# Side-chain changes in a minibinder against a Parapedobacter MORN repeat variant

The starting design is a helical minibinder of 65 residues, modelled against a MORN repeat variant from Parapedobacter. All structures here are computer models, and all effects on binding are predicted from them rather than measured.

Target sequence: MKTLLLLCAALLTSGKTTPEVTLPAADTYFYGTLNGKKFTGRPGEFYYWFAGEDLFLSCNFSESEMFYAWINGMGPTARTGTFAWYDGSSYAGQKGKAILQQIIHGNSYSRPDTWRKVCEPGGHTKYQASEGGITISKIETANGETFLEGTMTATLWDNRTRCNAAKAADVSIAFRIAESKL

Starting binder: MSEEERQSKRFARFVREYFEDLKDSKDEDDKAELRGFLKGMEYHIEKGPYSEEREKLYKEIEKVV

Predicted starting complex, target first:
């Protein structure tokens, strides 16, 4: 938390003349803005894991809220790249695409997500993906642990409304995360 | 209980709440969302500490997707 707060302050207040802050290799962070308000992942409560070839990430950032994200078809190991948000086809089988959800504890009817269903006159439907994606910019091994660094940017729609969901949030995230130790 | 174990139980609780809201849905998008949670849980079932609650939840979701 302390190191992340210092990094955020330096990045926000310094402009072009401040050198890039270098964190110790073992340090992790997950922070950003949600609707323009800063948030910071709770220490020890953000990480990634693989399920088959899919990469999953989670971050608790308050007592009641978490981000949950995944990249389909990342591979059995991580790789760098930019993985666009899911573009409105069936969730399953969208290799190389990503999803980000905001999960709010005790409010299962609010489902902000990086995709929405668009329903048009005449009963025709299609899907819309947010612009942006997950960028994994660096993969670093230190002391036997593998860390992923990157960013996410997205618009989230509250899919409680099944058609034409309203915008719920704009989110911008920077992360450096370690694999889950479970 | 370790911090990671606590996080895993919190994750399962969030998924339980979603499942209870979606379990009777006929909407394919709702089912696709549940499949995403099911896939994410596979790691915790395979690698995490045994939890009867997580095993039961996994099987319950599997039946409706």
């Amino acid at each position: 938390m302390k190191t992340l707060l210092l990094l955020c302050a330096a990045l926000l207040t310094s402009g072009k003349t401040t050198p890039e802050v270098t964190l110790p290799a073992a340090d992790t962070y997950f922070y950003g803005t949600l609707n323009g308000k800063k948030f910071t992942g709770r220490p020890g409560e953000f990480y990634y894991w693989f399920a088959g070839e899919d990469l999953f990430l989670s971050c608790n950032f308050s007592e009641s809220e978490m981000f949950y994200a995944w990249i389909n078809g990342m591979g059995p190991t991580a790789r760098t790249g930019t993985f666009a948000w899911y573009d409105g086809s069936s969730y399953a089988g969208q290799k190389g695409k990503a999803i980000l959800q905001q999960i709010i504890h005790g409010n299962s009817y609010s489902r902000p997500d990086t995709w929405r269903k668009v329903c048009e006159p005449g009963g025709h439907t299609k899907y819309q993906a947010s612009e942006g994606g997950i960028t994994i910019s660096k993969i670093e091994t230190a002391n036997g642990e593998t860390f992923l660094e990157g960013t996410m940017t997205a618009t989230l729609w509250d899919n409680r409304t099944r058609c034409n969901a309203a915008k719920a949030a704009d989110v911008s995230i920077a992360f450096r995360i370690a694999e889950s130790k479970l | 209980m370790s911090e990671e174990e606590r996080q895993s139980k919190r994750f399962a609780r969030f998924v339980r709440e979603y499942f209870e809201d979606l379990k009777d849905s006929k909407d394919e998008d709702d089912k696709a969302e549940l499949r995403g949670f099911l896939k994410g849980m596979e790691y915790h079932i395979e690698k995490g500490p045994y939890s009867e609650e997580r095993e039961k939840l996994y099987k319950e979701i599997e039946k409706v997707v």

The binder lays its first two helices across a surface formed mainly by strands. On helix 1, Phe11 and Phe14 meet the target's Met66, while Glu4 reaches its C-terminus. Helix 2 runs past the target's Trp49, Phe56 and Tyr68 and forms salt bridges with its Arg111, Lys117 and Arg162. Each variant is made from and compared with the incumbent, the best design so far.

## Gly36 to Ile and Gly40 to Ala

Changing Gly36 to Ile and Gly40 to Ala, both in helix 2, greatly improves the modelled interface. Gly36 only grazes the target's Phe56, Tyr68, Trp70 and Tyr91, whereas isoleucine nestles against them. Ala40 keeps the backbone hydrogen bond to the target's Trp49 and adds contact with Phe56 and Tyr68. The new side chains probably fill gaps over this aromatic patch and steady the helix, although their contributions cannot be separated. This variant becomes the incumbent.

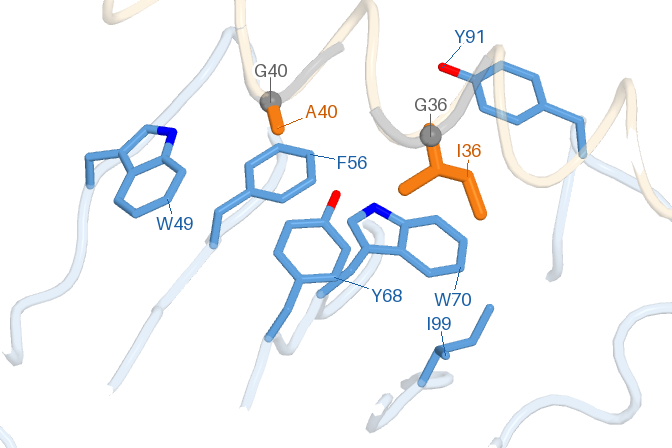
Gly36 to Ile and Gly40 to Ala beside target Trp49, Phe56, Tyr68, Trp70 and Tyr91, with old side chains gray, new ones orange and target residues blue. Throughout, dashed lines are the polar contacts of just the one model drawn; the discussion ignores those that don't recur across predictions.

## Arg54 to Val

Arg54 to Val, in helix 3, is expected to hurt considerably. Neither residue holds a steady contact with the target, though the binder's Glu5 and Phe11 lose packing elsewhere. The cause may be indirect, since valine favors helices less than arginine does.

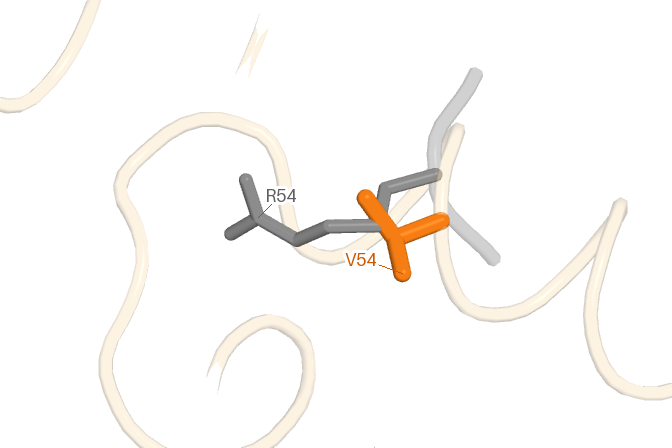
Arg54 to Val, with no target residue near enough to draw.

## Ala40 to Asp

With Ala40 changed to Asp, the modelled interface deteriorates sharply, and no reliable pose emerges. Alanine's methyl group lies against the target's Phe56 and Tyr68, where a carboxylate would presumably lose its water without finding a compensating charge.

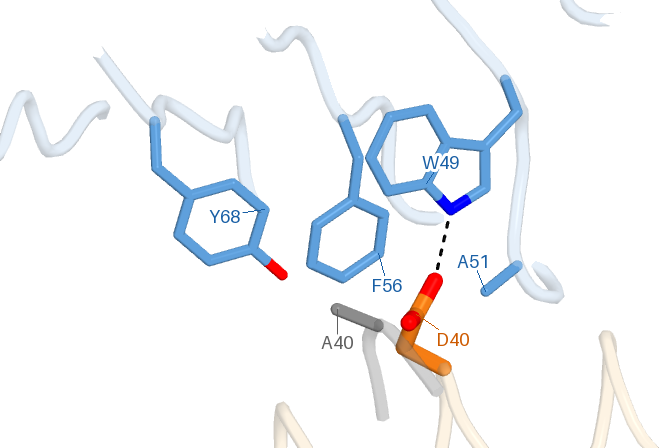
Ala40 to Asp among target Trp49, Ala51, Phe56 and Tyr68.

## Phe14 to Val and Lys39 to Glu

Together, Phe14 to Val and Lys39 to Glu are expected to hurt badly, and the binder cannot be placed with confidence. Phe14 covers the target's Met66, Ile103 and His105, a span valine is probably too short for. Lys39 pairs with the target's Asp54, which glutamate would repel. Either change could be responsible.

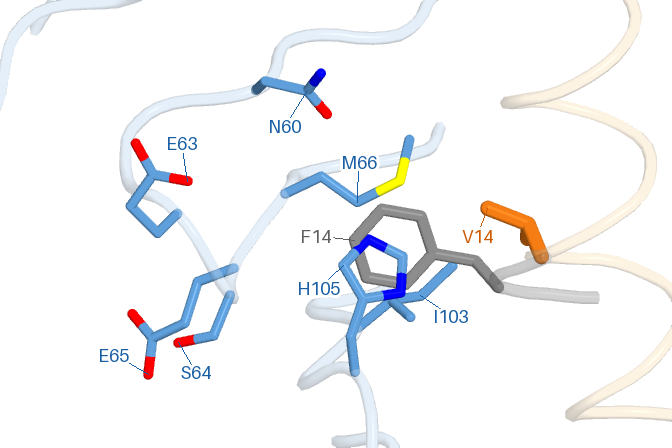
Phe14 to Val near target Ser64, Met66, Ile103 and His105.

## Lys47 to Ser

The modelled interface improves when the binder's Lys47, in helix 2, becomes Ser. Both residues touch the target's terminal Leu182, but helix 1 now sits differently: Glu4 gains contact with the target's Tyr47 and a hydrogen bond to Ser180, and Ser8 replaces Glu5 against Leu182. A shorter side chain may leave room for this arrangement. Ser47 joins the incumbent.

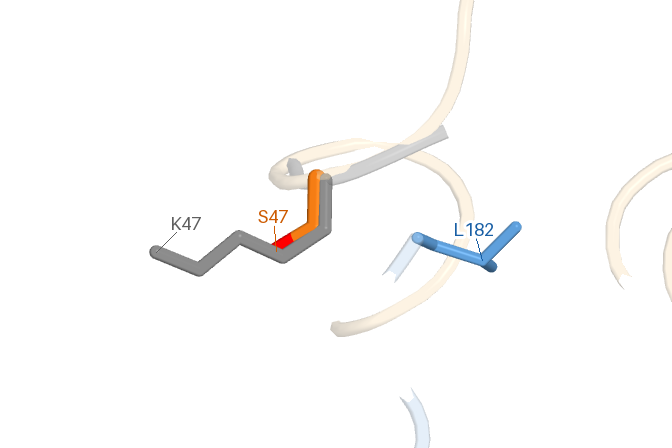
Lys47 to Ser beside target Leu182, with the old binder superimposed on the new pose.

## Phe14 to Gln

Changing Phe14 to Gln is expected to hurt. Glutamine still reaches the target's Met66, Ile103 and His105, so the difference probably lies in the quality of contact: a flexible, polar amide suits this largely nonpolar patch less well than a ring.

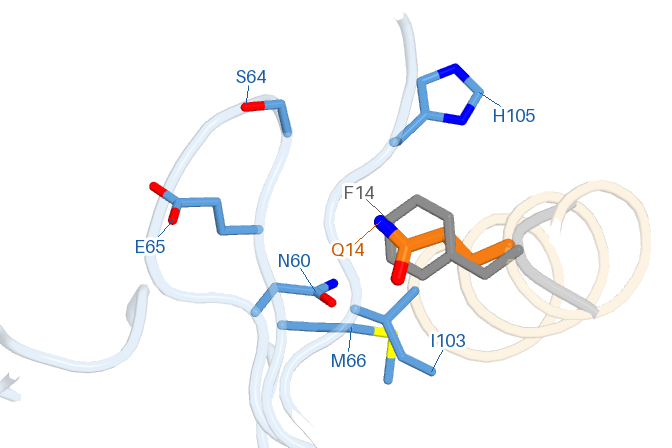
Phe14 to Gln against target Met66, Ile103 and His105.

## Asp21 to Glu and Ala40 to Gly

A large deterioration of the modelled interface follows Asp21 to Glu combined with Ala40 to Gly. Glu21 extends beyond the target's Ser108 to Arg111 and Arg160. Gly40 retains the backbone hydrogen bond to Trp49 but gives up the packing against Phe56 and Tyr68. Reopening that gap is a plausible cause, though this variant does not isolate it.

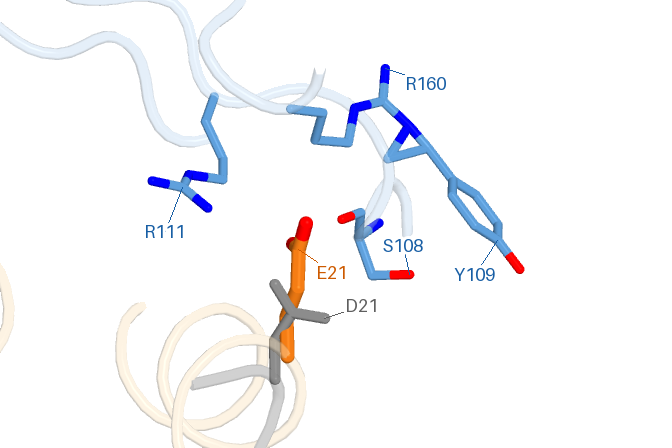
Asp21 to Glu near target Ser108, Arg111 and Arg160.

## Met1 to Trp and Glu46 to Val

Met1 to Trp, at the N-terminus, and Glu46 to Val, in helix 2, are together expected to hurt substantially. Neither position engages the target steadily before or after. The binder's Glu4 loses its hold on the target's Tyr47 and Ser180, but the contacts do not reveal why.

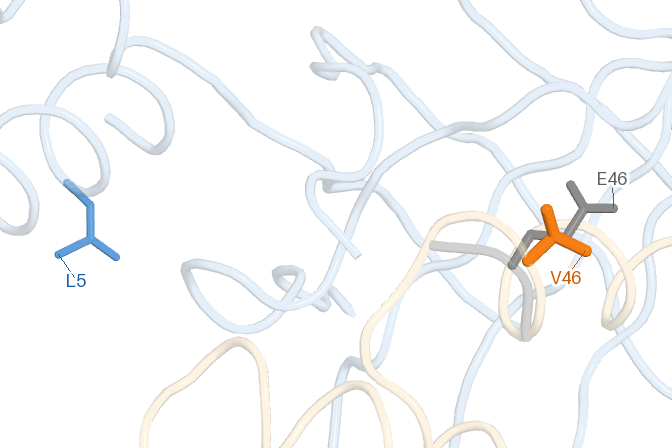
Glu46 to Val, with target Leu5 nearby.

## Ser2 to Tyr and Lys59 to Val

When Ser2 becomes Tyr and Lys59 becomes Val, the modelled interface deteriorates. These positions, at the N-terminus and in helix 3, make no lasting target contact in either form. Small contact gains and losses along helix 1 offer no clear explanation.

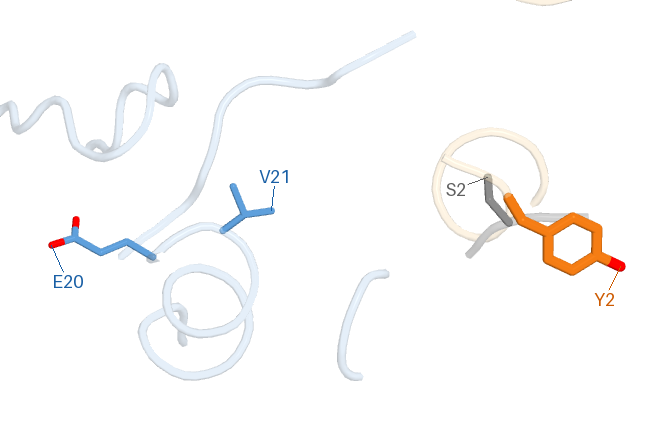
Ser2 to Tyr near target Glu20 and Val21.

## Ser47 to Arg

Replacing Ser47 with Arg is expected to hurt. Arginine still touches the target's Leu182, but the binder loses Glu4's hydrogen bond to Ser180 and Ser8's contact with Leu182, both of which arrived with serine. As with lysine, a long, positive side chain seems to disturb the seating of helix 1.

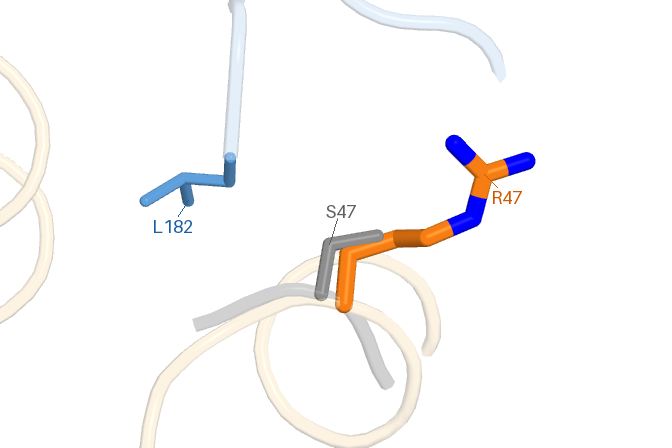
Ser47 to Arg beside target Leu182.

## Tyr18 to Val and Ala40 to Trp

The modelled interface deteriorates severely with Tyr18 to Val and Ala40 to Trp, leaving no dependable pose. Valine probably cannot reproduce tyrosine's contact with the target's Ile103 and Arg111, while tryptophan may be too bulky for alanine's place against Phe56 and Tyr68. The two effects cannot be disentangled.

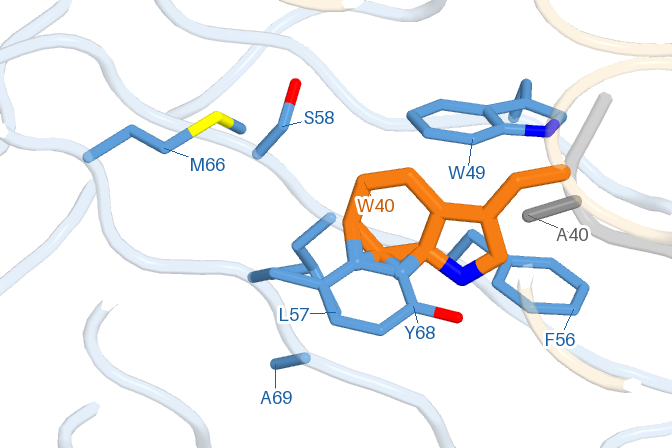
Ala40 to Trp among target Trp49, Phe56, Met66 and Tyr68.

## Glu4 to His

Glu4 to His, early in helix 1, is expected to help. Histidine keeps the contacts with the target's Tyr47, Ser180 and Lys181, including the hydrogen bond to the Lys181 backbone, while giving up those to Ser180 and Leu182. Meanwhile, the binder's Glu3 gains a hydrogen bond to the target's Tyr47, and Arg10 a salt bridge with its Glu63. A compact ring that can both pack and hydrogen-bond may position the helix better. The incumbent now carries His4.

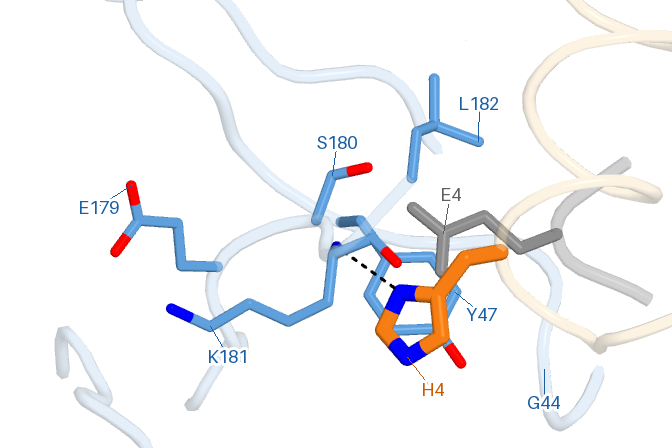
Glu4 to His beside target Tyr47, Ser180, Lys181 and Leu182.

## His4 to Phe and Glu42 to Phe

Pairing His4 to Phe with Glu42 to Phe makes the modelled interface deteriorate markedly. Phe4 rests on the target's Ser180 and Leu182, leaving Tyr47 and the Lys181 hydrogen bond behind. Glu42 only brushes the target's Ala51, and Phe42 finds no steady partner. The loss of a polar anchor may matter, but so may an unpartnered hydrophobic ring.

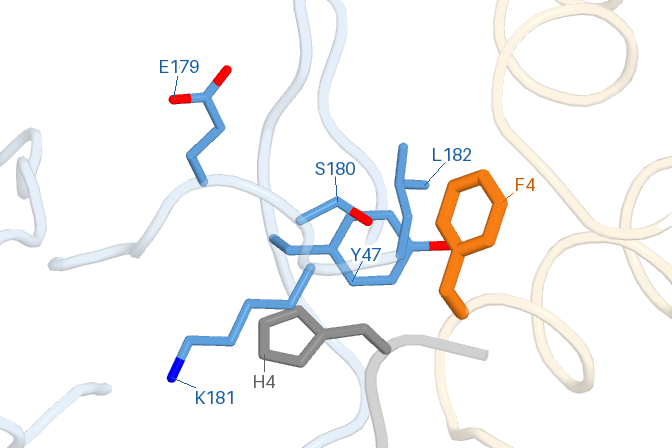
His4 to Phe near target Tyr47, Ser180, Lys181 and Leu182.

## His4 to Lys

On its own, His4 to Lys is expected to hurt greatly. Lysine touches only the target's Leu182, and the binder's Gln7 shifts from the target's Glu45 and Ser58 toward its C-terminus. Hydrogen-bonding capacity alone thus seems insufficient; bridging Tyr47 and Lys181, as histidine and glutamate do, probably matters.

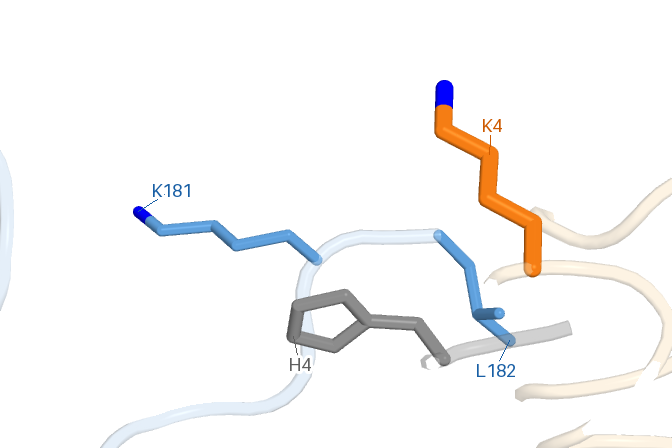
His4 to Lys near target Lys181 and Leu182, with the old binder superimposed on the new pose.

## Phe11 to Leu

With Phe11 changed to Leu, the modelled interface deteriorates. Leucine preserves contact with the target's Trp49, Met66 and Tyr68 but no longer reaches Ser58, and the binder's Arg10 loses its salt bridge with Glu63. The broader, flat ring likely fills this site more completely.

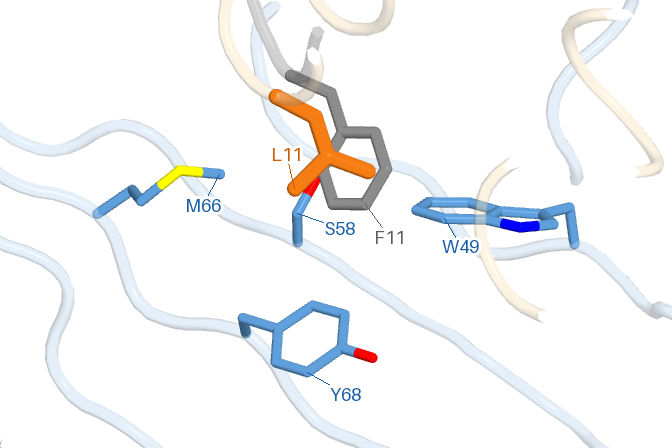
Phe11 to Leu against target Trp49, Ser58, Met66 and Tyr68.

## Glu17 to Met and Asp30 to Arg

Glu17 to Met together with Asp30 to Arg is expected to hurt heavily, and the complex has no trustworthy pose. Methionine is a poor substitute for glutamate's hydrogen bond to the target's His105. Arginine puts a positive charge where Asp30 pairs with the target's Arg111 and Arg162. Both are plausible liabilities, and neither is tested alone.

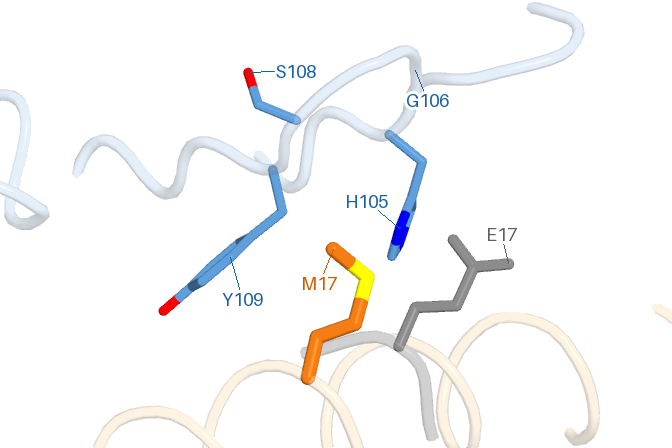
Glu17 to Met near target His105, Gly106 and Ser108.

## The final design

The best design combines Glu4 to His, Gly36 to Ile, Gly40 to Ala and Lys47 to Ser. Its modelled interface is greatly improved over the start and is predicted with confidence.

Final binder: MSEHERQSKRFARFVREYFEDLKDSKDEDDKAELRIFLKAMEYHIESGPYSEEREKLYKEIEKVV

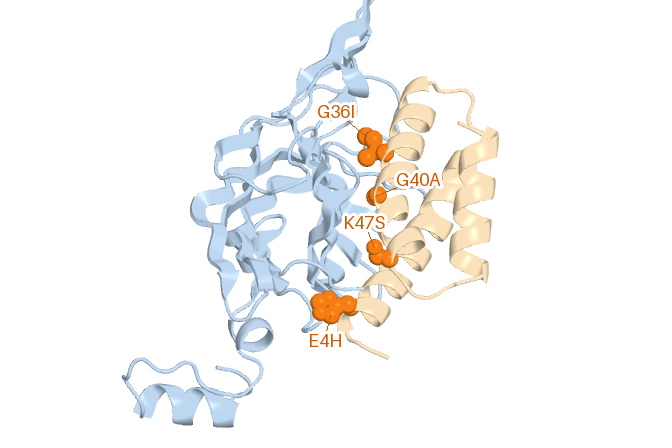
The final complex, with the target pale blue, the binder pale orange and the side chains that differ from the start as orange spheres.

## What this target wants from a binder

The predictions favor close nonpolar packing over the target's strands. Ile36 with Ala40 suits the aromatic patch around the target's Phe56 and Tyr68, and phenylalanines at binder positions 11 and 14 suit the surface around its Met66. At the target's C-terminus, they favor histidine at position 4 and a short serine at 47.

Paired changes give weaker grounds for keeping the binder's Tyr18 and its complementary polar residues: Glu17 by the target's His105, Asp30 by Arg111 and Arg162, and Lys39 by Asp54.

The predictions disfavor aspartate at position 40, and probably glycine or a bulky ring there, as well as lysine at 4, leucine at 11, glutamine at 14 and long basic residues at 47. They also argue against adding hydrophobic residues where the binder has no steady target contact, since every such variant fares worse.